The target, a DUF374 domain-containing protein from Alphaproteobacteria (possibly a single domain of it): MLAAALRAMRGSASARRFGAALAVGYISLCRRTGRWEIIGEDTRELLSSGRGRFVLALWHGRLMMLPTEMRDNVIVRAIISRNTDGEFISGLVDRYGIRTIRGSTRDRRKPGLDKGGRAAFLAGLHALKEEQDVILVLTPDGPRGPRMRCQNGVATLSVMSGVPVVPWSFSASRGRFLRSWDRFMLVLPFSRGVIAFGAPIPPPADRTAEAIEAHRLRIEAEITALTRAADAQVGRVTPVPGPAPK

The starting design, a 66-residue minibinder: DEDEDLLNFVIEIVKNNGKNKDSAKKIKSKYITKEELKELLEKYKDRIIAEGGEELYERMKELAED

Folding the sequences together gives this model.
Amino acid sequence: MLAAALRAMRGSASARRFGAALAVGYISLCRRTGRWEIIGEDTRELLSSGRGRFVLALWHGRLMMLPTEMRDNVIVRAIISRNTDGEFISGLVDRYGIRTIRGSTRDRRKPGLDKGGRAAFLAGLHALKEEQDVILVLTPDGPRGPRMRCQNGVATLSVMSGVPVVPWSFSASRGRFLRSWDRFMLVLPFSRGVIAFGAPIPPPADRTAEAIEAHRLRIEAEITALTRAADAQVGRVTPVPGPAPK
Amino acid sequence: DEDEDLLNFVIEIVKNNGKNKDSAKKIKSKYITKEELKELLEKYKDRIIAEGGEELYERMKELAED
Repeated sequence: MLAAALRAMRGSASARRFGAALAVGYISLCRRTGRWEIIGEDTRELLSSGRGRFVLALWHGRLMMLPTEMRDNVIVRAIISRNTDGEFISGLVDRYGIRTIRGSTRDRRKPGLDKGGRAAFLAGLHALKEEQDVILVLTPDGPRGPRMRCQNGVATLSVMSGVPVVPWSFSASRGRFLRSWDRFMLVLPFSRGVIAFGAPIPPPADRTAEAIEAHRLRIEAEITALTRAADAQVGRVTPVPGPAPK
Repeated sequence: DEDEDLLNFVIEIVKNNGKNKDSAKKIKSKYITKEELKELLEKYKDRIIAEGGEELYERMKELAED
């Protein structure tokens, strides 16, 4: 039923809006019926203040419950693709008051640089430099993995903007890991759950390639450690990360 | 304007990496080709010189050649 509904939602704008409303309702049901513990409450309060600039970084497979933590008074921007799935996600996050930054629709099969990902990166950097108060949401292993491997872009954004990275994750006792590349956790109602905020990771002052790489590795380790802690608290084993990128 | 954002990003790379050409090259190569950088340098030469003088322009030219 869910997979078939998702496939149908790709067919038209009306179906996509209806599907987004159903997804919001289901996520809300899971949040309300579960017993959710917060790790990192001081960081959660910081982000909820509506003040300051942050990059919120989470693994692609741990996206489901993030919208339940967004507050109306907080400016949140998320980078999403401009394909059909991106339009569905944009409609879903719009119901939570999240503004989106969309990538290019250009063909990404051309050799060399990913110009669609570059456009999204530059728009994110621009937002972090221009906004006084903003949370930029990124999935450092997305959109195509490898799973739980931090790509260069999030570290470069943080270093060049001077904005700290906040690791984020969640887990749920009744969660189901899908067979997708990201091992997406689908939450079921009535779970014991954990929503986890990591301590902000300040970027190095040094804006060299070596500093960016060190920052990337720290971000990767911190999101994974947070994810493992959340999983362990609800009795789950964290999926194995994909192969390290060269 | 994506071209202007890309130009500004490369300017920031050059300014922040000083004379460390290897570091600047490693960063920029993930985001812009040599050919694209040469095109930006030609299109925005006067703007680059206005912002950081001919020194900035020459450092960016060297980056496009390396």

The site was mostly helical. Phe121, Leu122, Leu125, Thr156 and Met160 of the target formed a largely nonpolar patch, with the positive side chains of Lys115, Arg118, Lys129 and Arg207 around it. The binder laid its first helix across this patch, set its second against Asn152 and the stretch from Thr208 to Ile212, and reached Lys115 and Arg118 from its third.

All structures and binding effects here were computed, not measured, and may be mistaken. Each variant was built on the best design so far, called the reference, and compared with it.

The first replacement was N16Q, in the binder's first helix, where Asn16 rested against the target's Arg207. Predicted affinity fell. Gln16 still touched Arg207, but the binder's Tyr31 lost its hydrogen bond to the target's Asn152. The longer amide may have shifted the fit without offering anything in return.

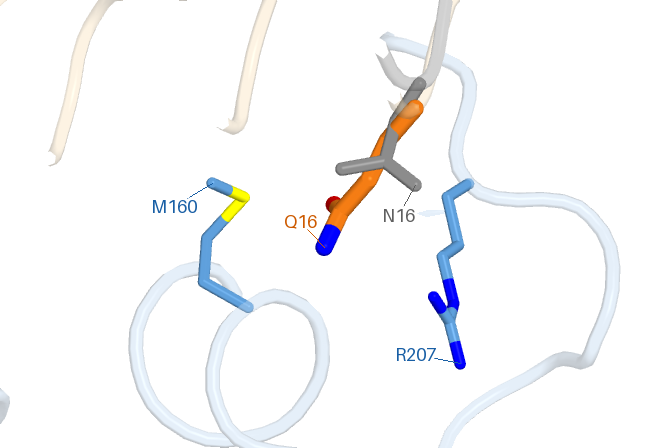
N16Q beside target Met160 and Arg207, with the old side chain in gray, the new one in orange and the target's residues in blue. Each close-up shows one of several predicted models, with close polar atoms joined by dashes; the text follows the consensus of the predictions, so the two can differ.

D5W changed a first-helix aspartate that only grazed the target's Leu122 and His126. The variant was expected to be a stronger binder, and it became the reference. Trp5 lay against Leu122, Ala123 and His126 and formed a hydrogen bond with His126. An indole offers both a broad nonpolar face and an NH donor, which probably suited a surface that the short, charged aspartate had left mostly uncovered.

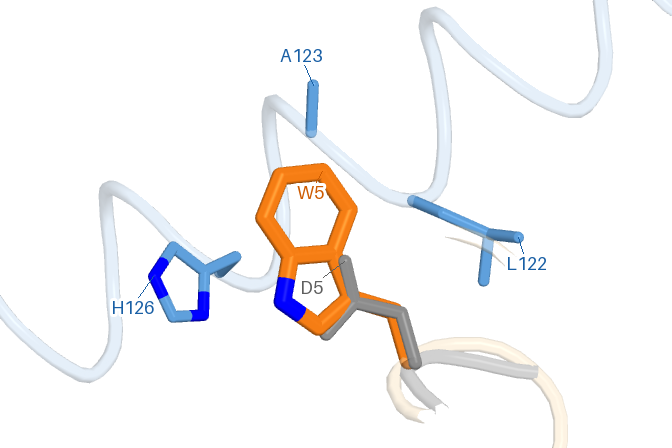
D5W with target Leu122, Ala123 and His126.

N16V+L41M paired a change at Asn16, next to the target's Arg207, with one at the third helix's Leu41, which had no lasting target contact. It came out behind in the prediction. Val16 still met Arg207, and Met41 stayed off the target. Elsewhere, binder Glu12 gained contact with Met160 and Lys30 a hydrogen bond to Asn152, while Ile27 left Thr208 and Tyr31 lost its bond to Asn152. Valine's branched side chain is a mediocre fit for helices, but neither replacement could be blamed separately.

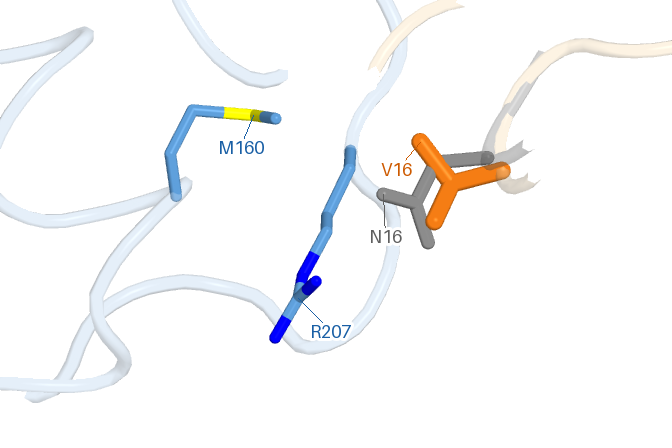
N16V with target Met160 and Arg207.

In E2D+E36P, the old Glu2 touched the target's Ala119, and Glu36, in the third helix, made salt bridges with Lys115 and Arg118. The predicted effect was strongly negative. No reliable bound arrangement emerged, so there were no new contacts to read. Proline removes the charge and tends to disrupt a helix, a plausible cause, although the shortening at position 2 could also have mattered.

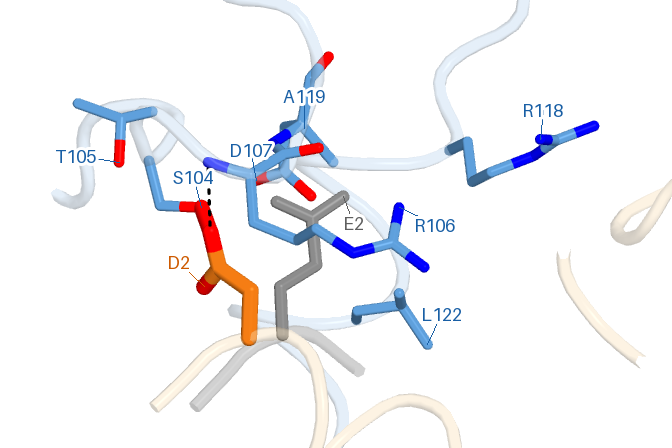
E2D with target residues including Asp107, Arg118, Ala119 and Leu122.

F9A replaced the first-helix phenylalanine that sat among the target's Phe121, Leu122, Leu125, Thr156 and Met160. Predicted affinity fell sharply, and the binder could no longer be placed with confidence. A methyl group cannot fill the space of an aromatic ring, so the likely cause was a gap in the middle of the nonpolar interface.

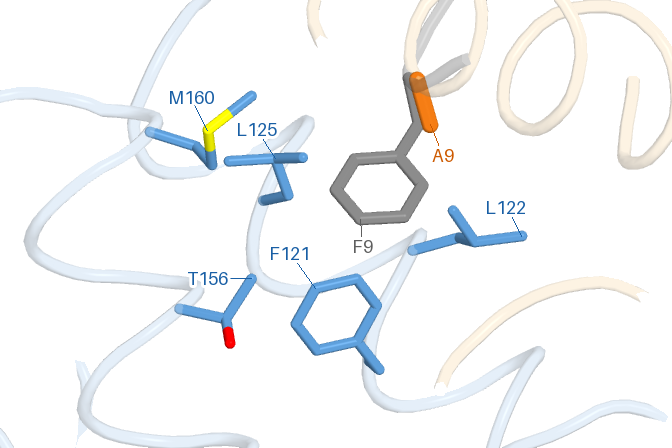
F9A, overlaid on the reference pose, with target Phe121, Leu122, Leu125, Thr156 and Met160.

I13V+N16A trimmed two first-helix residues: Ile13, which only brushed the target's Met160, and Asn16, against Arg207. This variant came out ahead in the prediction and became the reference. Val13 now settled against Met160 and Ala16 kept contact with Arg207, while the binder's Phe9 gave up Leu122 and Met160. Smaller side chains may have let the helix seat better, and alanine favors helices. That would fit the earlier results with the larger glutamine and valine at position 16, but the gain belonged to the pair.

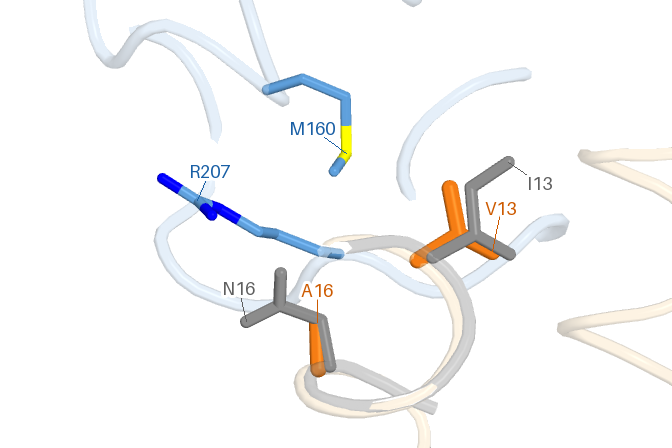
I13V+N16A with target Met160 and Arg207.

G53D altered a binder loop glycine that made no sustained contact with the target. The replacement was predicted to be neutral, and the reference stayed. Asp53 was also clear of the target, so its charge presumably had nothing there to act on.

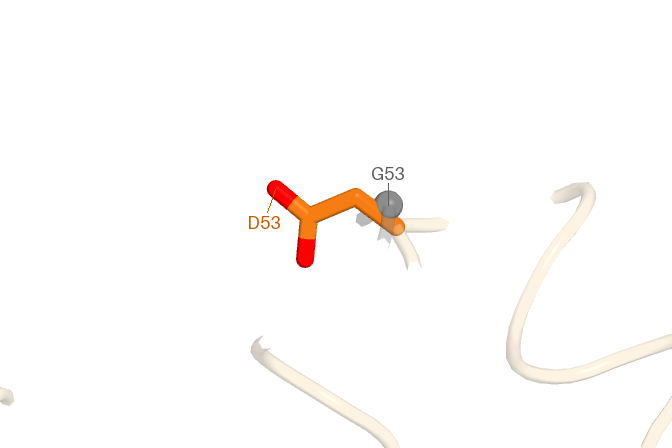
G53D, with no target residue near enough to be drawn.

F9L+E36Q changed Phe9, then against the target's Phe121, Leu125 and Thr156, and Glu36, then paired with Arg118. The result was expected to be a far weaker binder, and its position on the target was uncertain. Leucine keeps the nonpolar character but lacks the flat ring, while glutamine keeps the shape of glutamate but lacks its charge. Either loss, or both, could have been responsible.

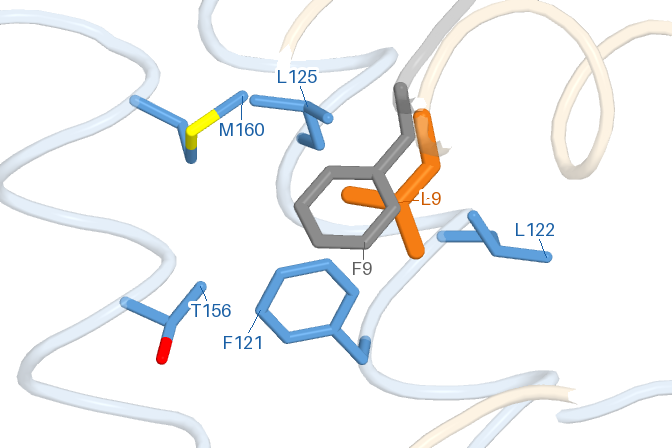
F9L with target Phe121, Leu122, Leu125, Thr156 and Met160.

E12V replaced the first-helix glutamate that formed a salt bridge with the target's Lys129. It was predicted to be severely deleterious, and no dependable model of the complex resulted. Valine cannot pair with lysine, and a short, branched, nonpolar side chain probably suited this polar helical position poorly.

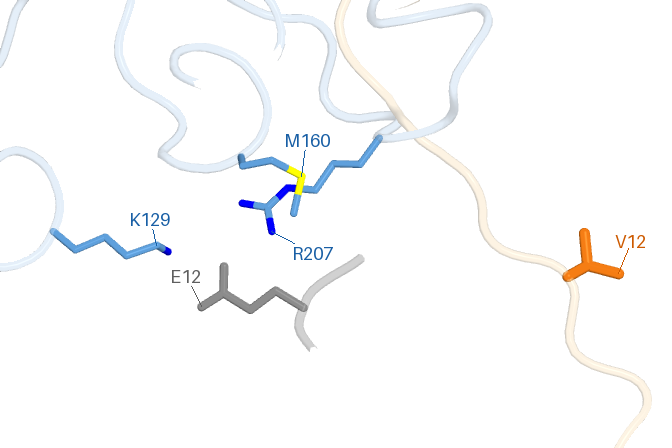
E12V, overlaid on the reference pose, with target Lys129, Met160 and Arg207.

F9N+S23D changed Phe9, on the nonpolar patch, together with the second helix's Ser23, which was hydrogen bonded to the backbone of the target's Ala209. The pair came out far behind in the prediction, without a trustworthy binding geometry. Asparagine would put a small polar group in a greasy place, and aspartate cannot donate a hydrogen bond as serine can. Given F9A, losing the ring may have sufficed, so little was learned about position 23.

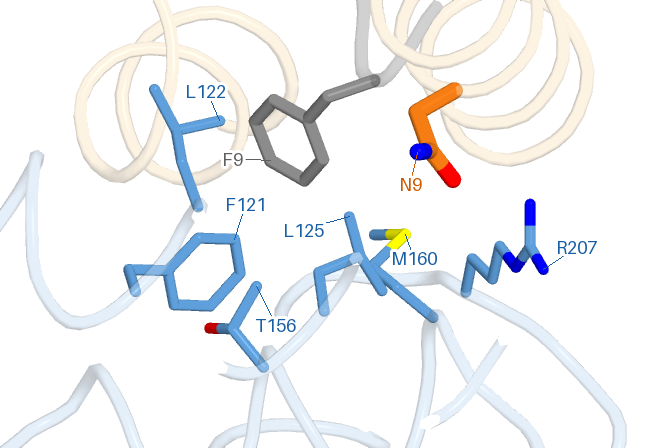
F9N with target residues including Phe121, Leu125, Thr156 and Met160.

E12K reversed the charge of the binder residue paired with the target's Lys129. The predicted effect was negative. With the salt bridge gone, Lys12 lay against Met160 and hydrogen bonded to its backbone. The binder's Ile27 also reached Met160, while Tyr31 lost its bond to Asn152. The long, flexible lysine apparently found partial compensation, which may explain why it cost less than valine had.

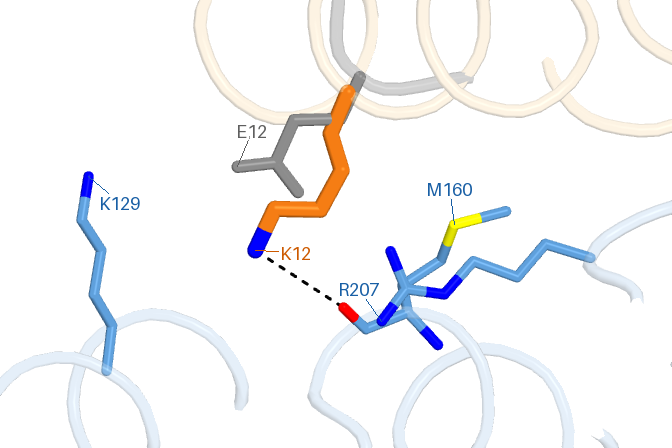
E12K with target Lys129, Met160 and Arg207.

E2D+V13Q involved Glu2, which touched the target's Ala119 and lay near the like-charged Asp107, and Val13, which rested on Met160. Predicted affinity dropped steeply, and the modelling could not settle on a bound position. Glutamine may have been too long and polar for the spot beside Met160, while aspartate kept the negative charge with less reach. E2D had now appeared in two heavy predicted losses, but never alone, so its share was unresolved.

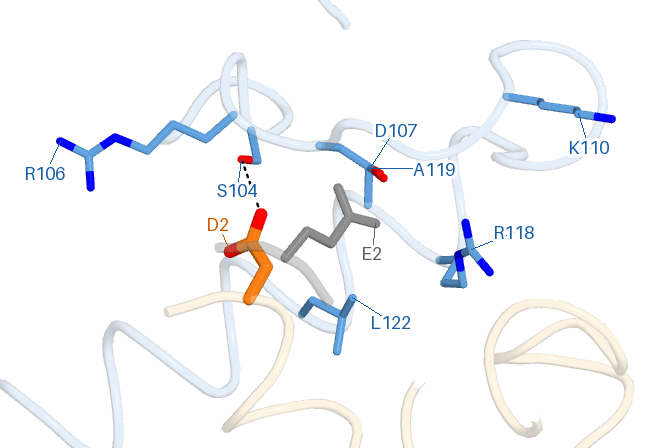
E2D with target residues including Asp107, Lys110, Arg118 and Ala119.

D3E+K28F changed Asp3 in the first helix and Lys28 in the second, neither in steady contact with the target. The combination was predicted to be beneficial and was carried forward as the reference. The new residues stayed off the target too. Binder Thr33 picked up contact with Leu113, and Tyr31 lost its packing against Thr156. These shifts did not explain the gain. Glutamate favors helices more than aspartate does, so an effect on the binder's own fold was possible.

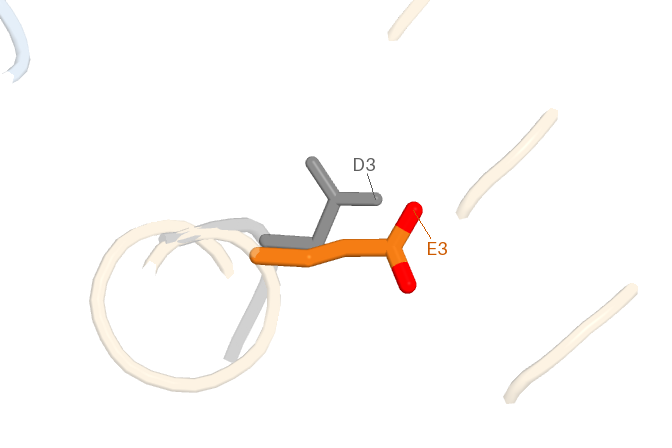
D3E, with no target residue within drawing range.

W5R+I27L replaced Trp5, which covered the target's Leu122, Ala123 and His126, and the second helix's Ile27, which lay against Thr208, Ala209 and Ile212. This was expected to be a weaker binder. Leu27 kept the same partners, whereas Arg5 still touched Leu122 and His126 but lost Ala123 and the hydrogen bond to His126. The contacts pointed toward the missing indole, though a poorer fit of leucine could not be excluded.

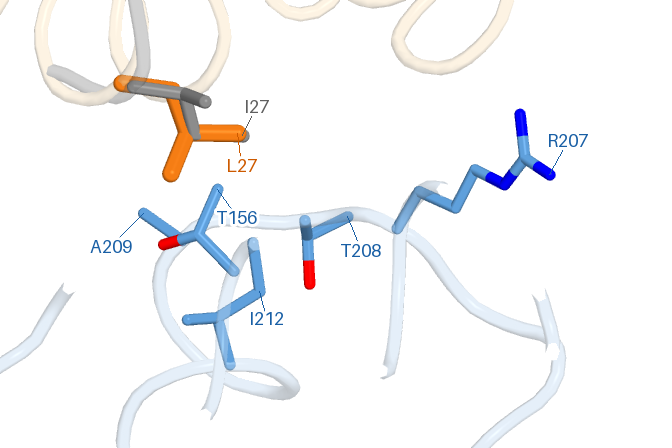
I27L with target Thr156, Arg207, Thr208, Ala209 and Ile212.

I27S changed that same isoleucine on its own, at its seat against the target's Thr208, Ala209 and Ile212. It came out behind in the prediction. Ser27 made only glancing contact with those residues and Arg207, and the binder's Asn17 lost its hydrogen bond to the Arg207 backbone. Nonpolar bulk at position 27 probably helped hold this side of the interface together.

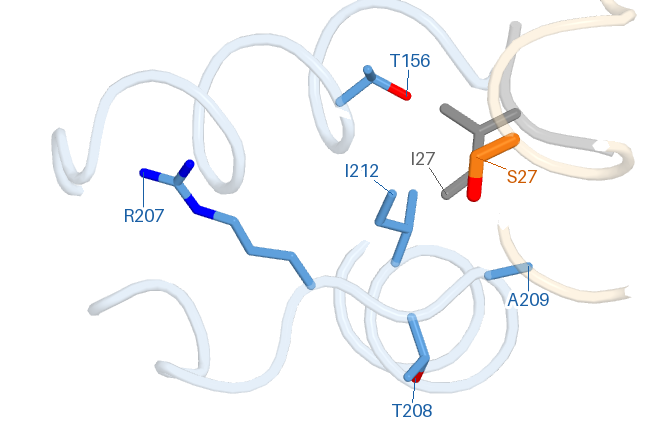
I27S with target Thr156, Arg207, Thr208, Ala209 and Ile212.

E12D shortened the acidic partner of the target's Lys129 by one carbon. Predicted affinity was essentially unchanged, and the reference kept Glu12. Asp12 preserved the salt bridge. Set beside the valine and lysine results, this suggested that the negative charge mattered more than the exact length.

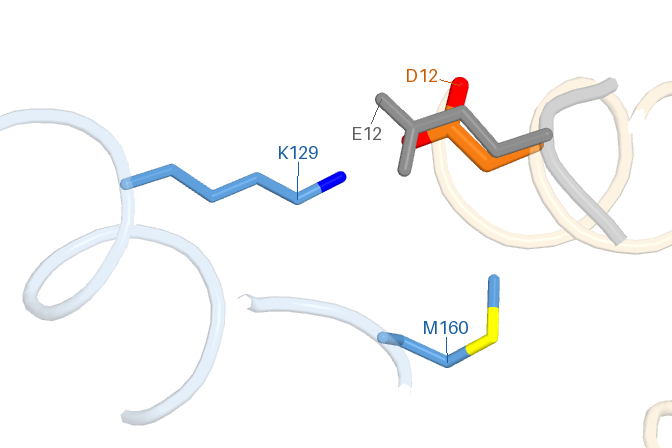
E12D with target Lys129 and Met160.

F9I+E36R altered Phe9, against the target's Phe121, Leu125 and Thr156, and Glu36, paired with Lys115 and Arg118. The predicted effect was heavily negative, leaving no credible placement of the binder. Isoleucine probably could not reproduce the ring's shape, and arginine would bring positive charge toward positive neighbors. The two effects could not be separated.

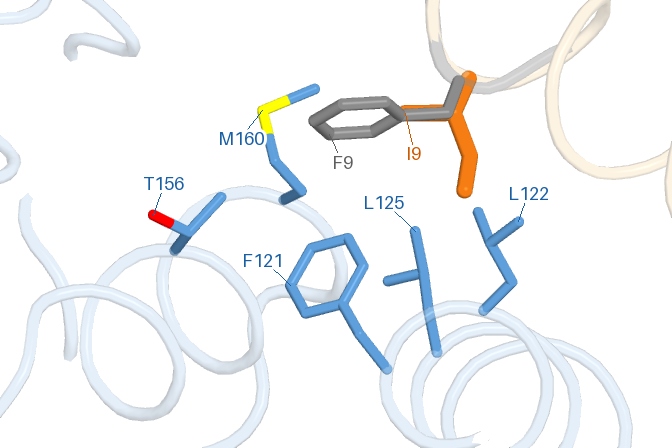
F9I, overlaid on the reference pose, with target Phe121, Leu122, Leu125, Thr156 and Met160.

The best design overall carried D3E+D5W+I13V+N16A+K28F. It had a confidently modelled interface and was expected to be a far stronger binder than the starting design.

Its sequence: DEEEWLLNFVIEVVKANGKNKDSAKKIFSKYITKEELKELLEKYKDRIIAEGGEELYERMKELAED

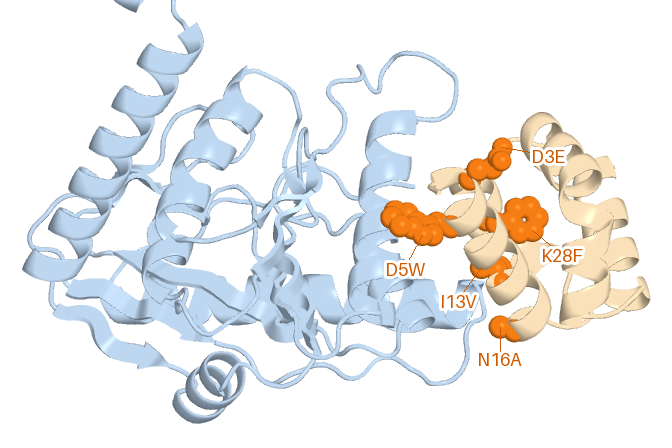
The whole final complex, with the target in pale blue, the binder in pale orange and the side chains that differ from the start as orange spheres.

Taken together, the predictions favored a first helix bearing large aromatic side chains: Phe9 against the target's Phe121, Leu125 and Thr156, and Trp5 over Leu122, Ala123 and His126. They favored nonpolar bulk at binder position 27, facing Thr208, Ala209 and Ile212, and an acid at position 12, glutamate or aspartate, to meet Lys129.

Other preferences rested on paired replacements and were less certain. These were small nonpolar residues at binder positions 13 and 16, beside Met160 and Arg207, and glutamate at 36 for Lys115 and Arg118. Glu3 and Phe28 helped as a pair from outside the interface. The hydrogen bonds from binder Asn17, Ser23 and Tyr31 to the target's backbone remained in the best design, but none was tested in isolation.

The predictions argued against giving up the ring at position 9, removing or reversing the charge at 12, putting a small polar residue at 27, or lengthening the amide at 16. Every variant that replaced Glu36 or shortened Glu2 also fared badly in the modelling, though always alongside another replacement.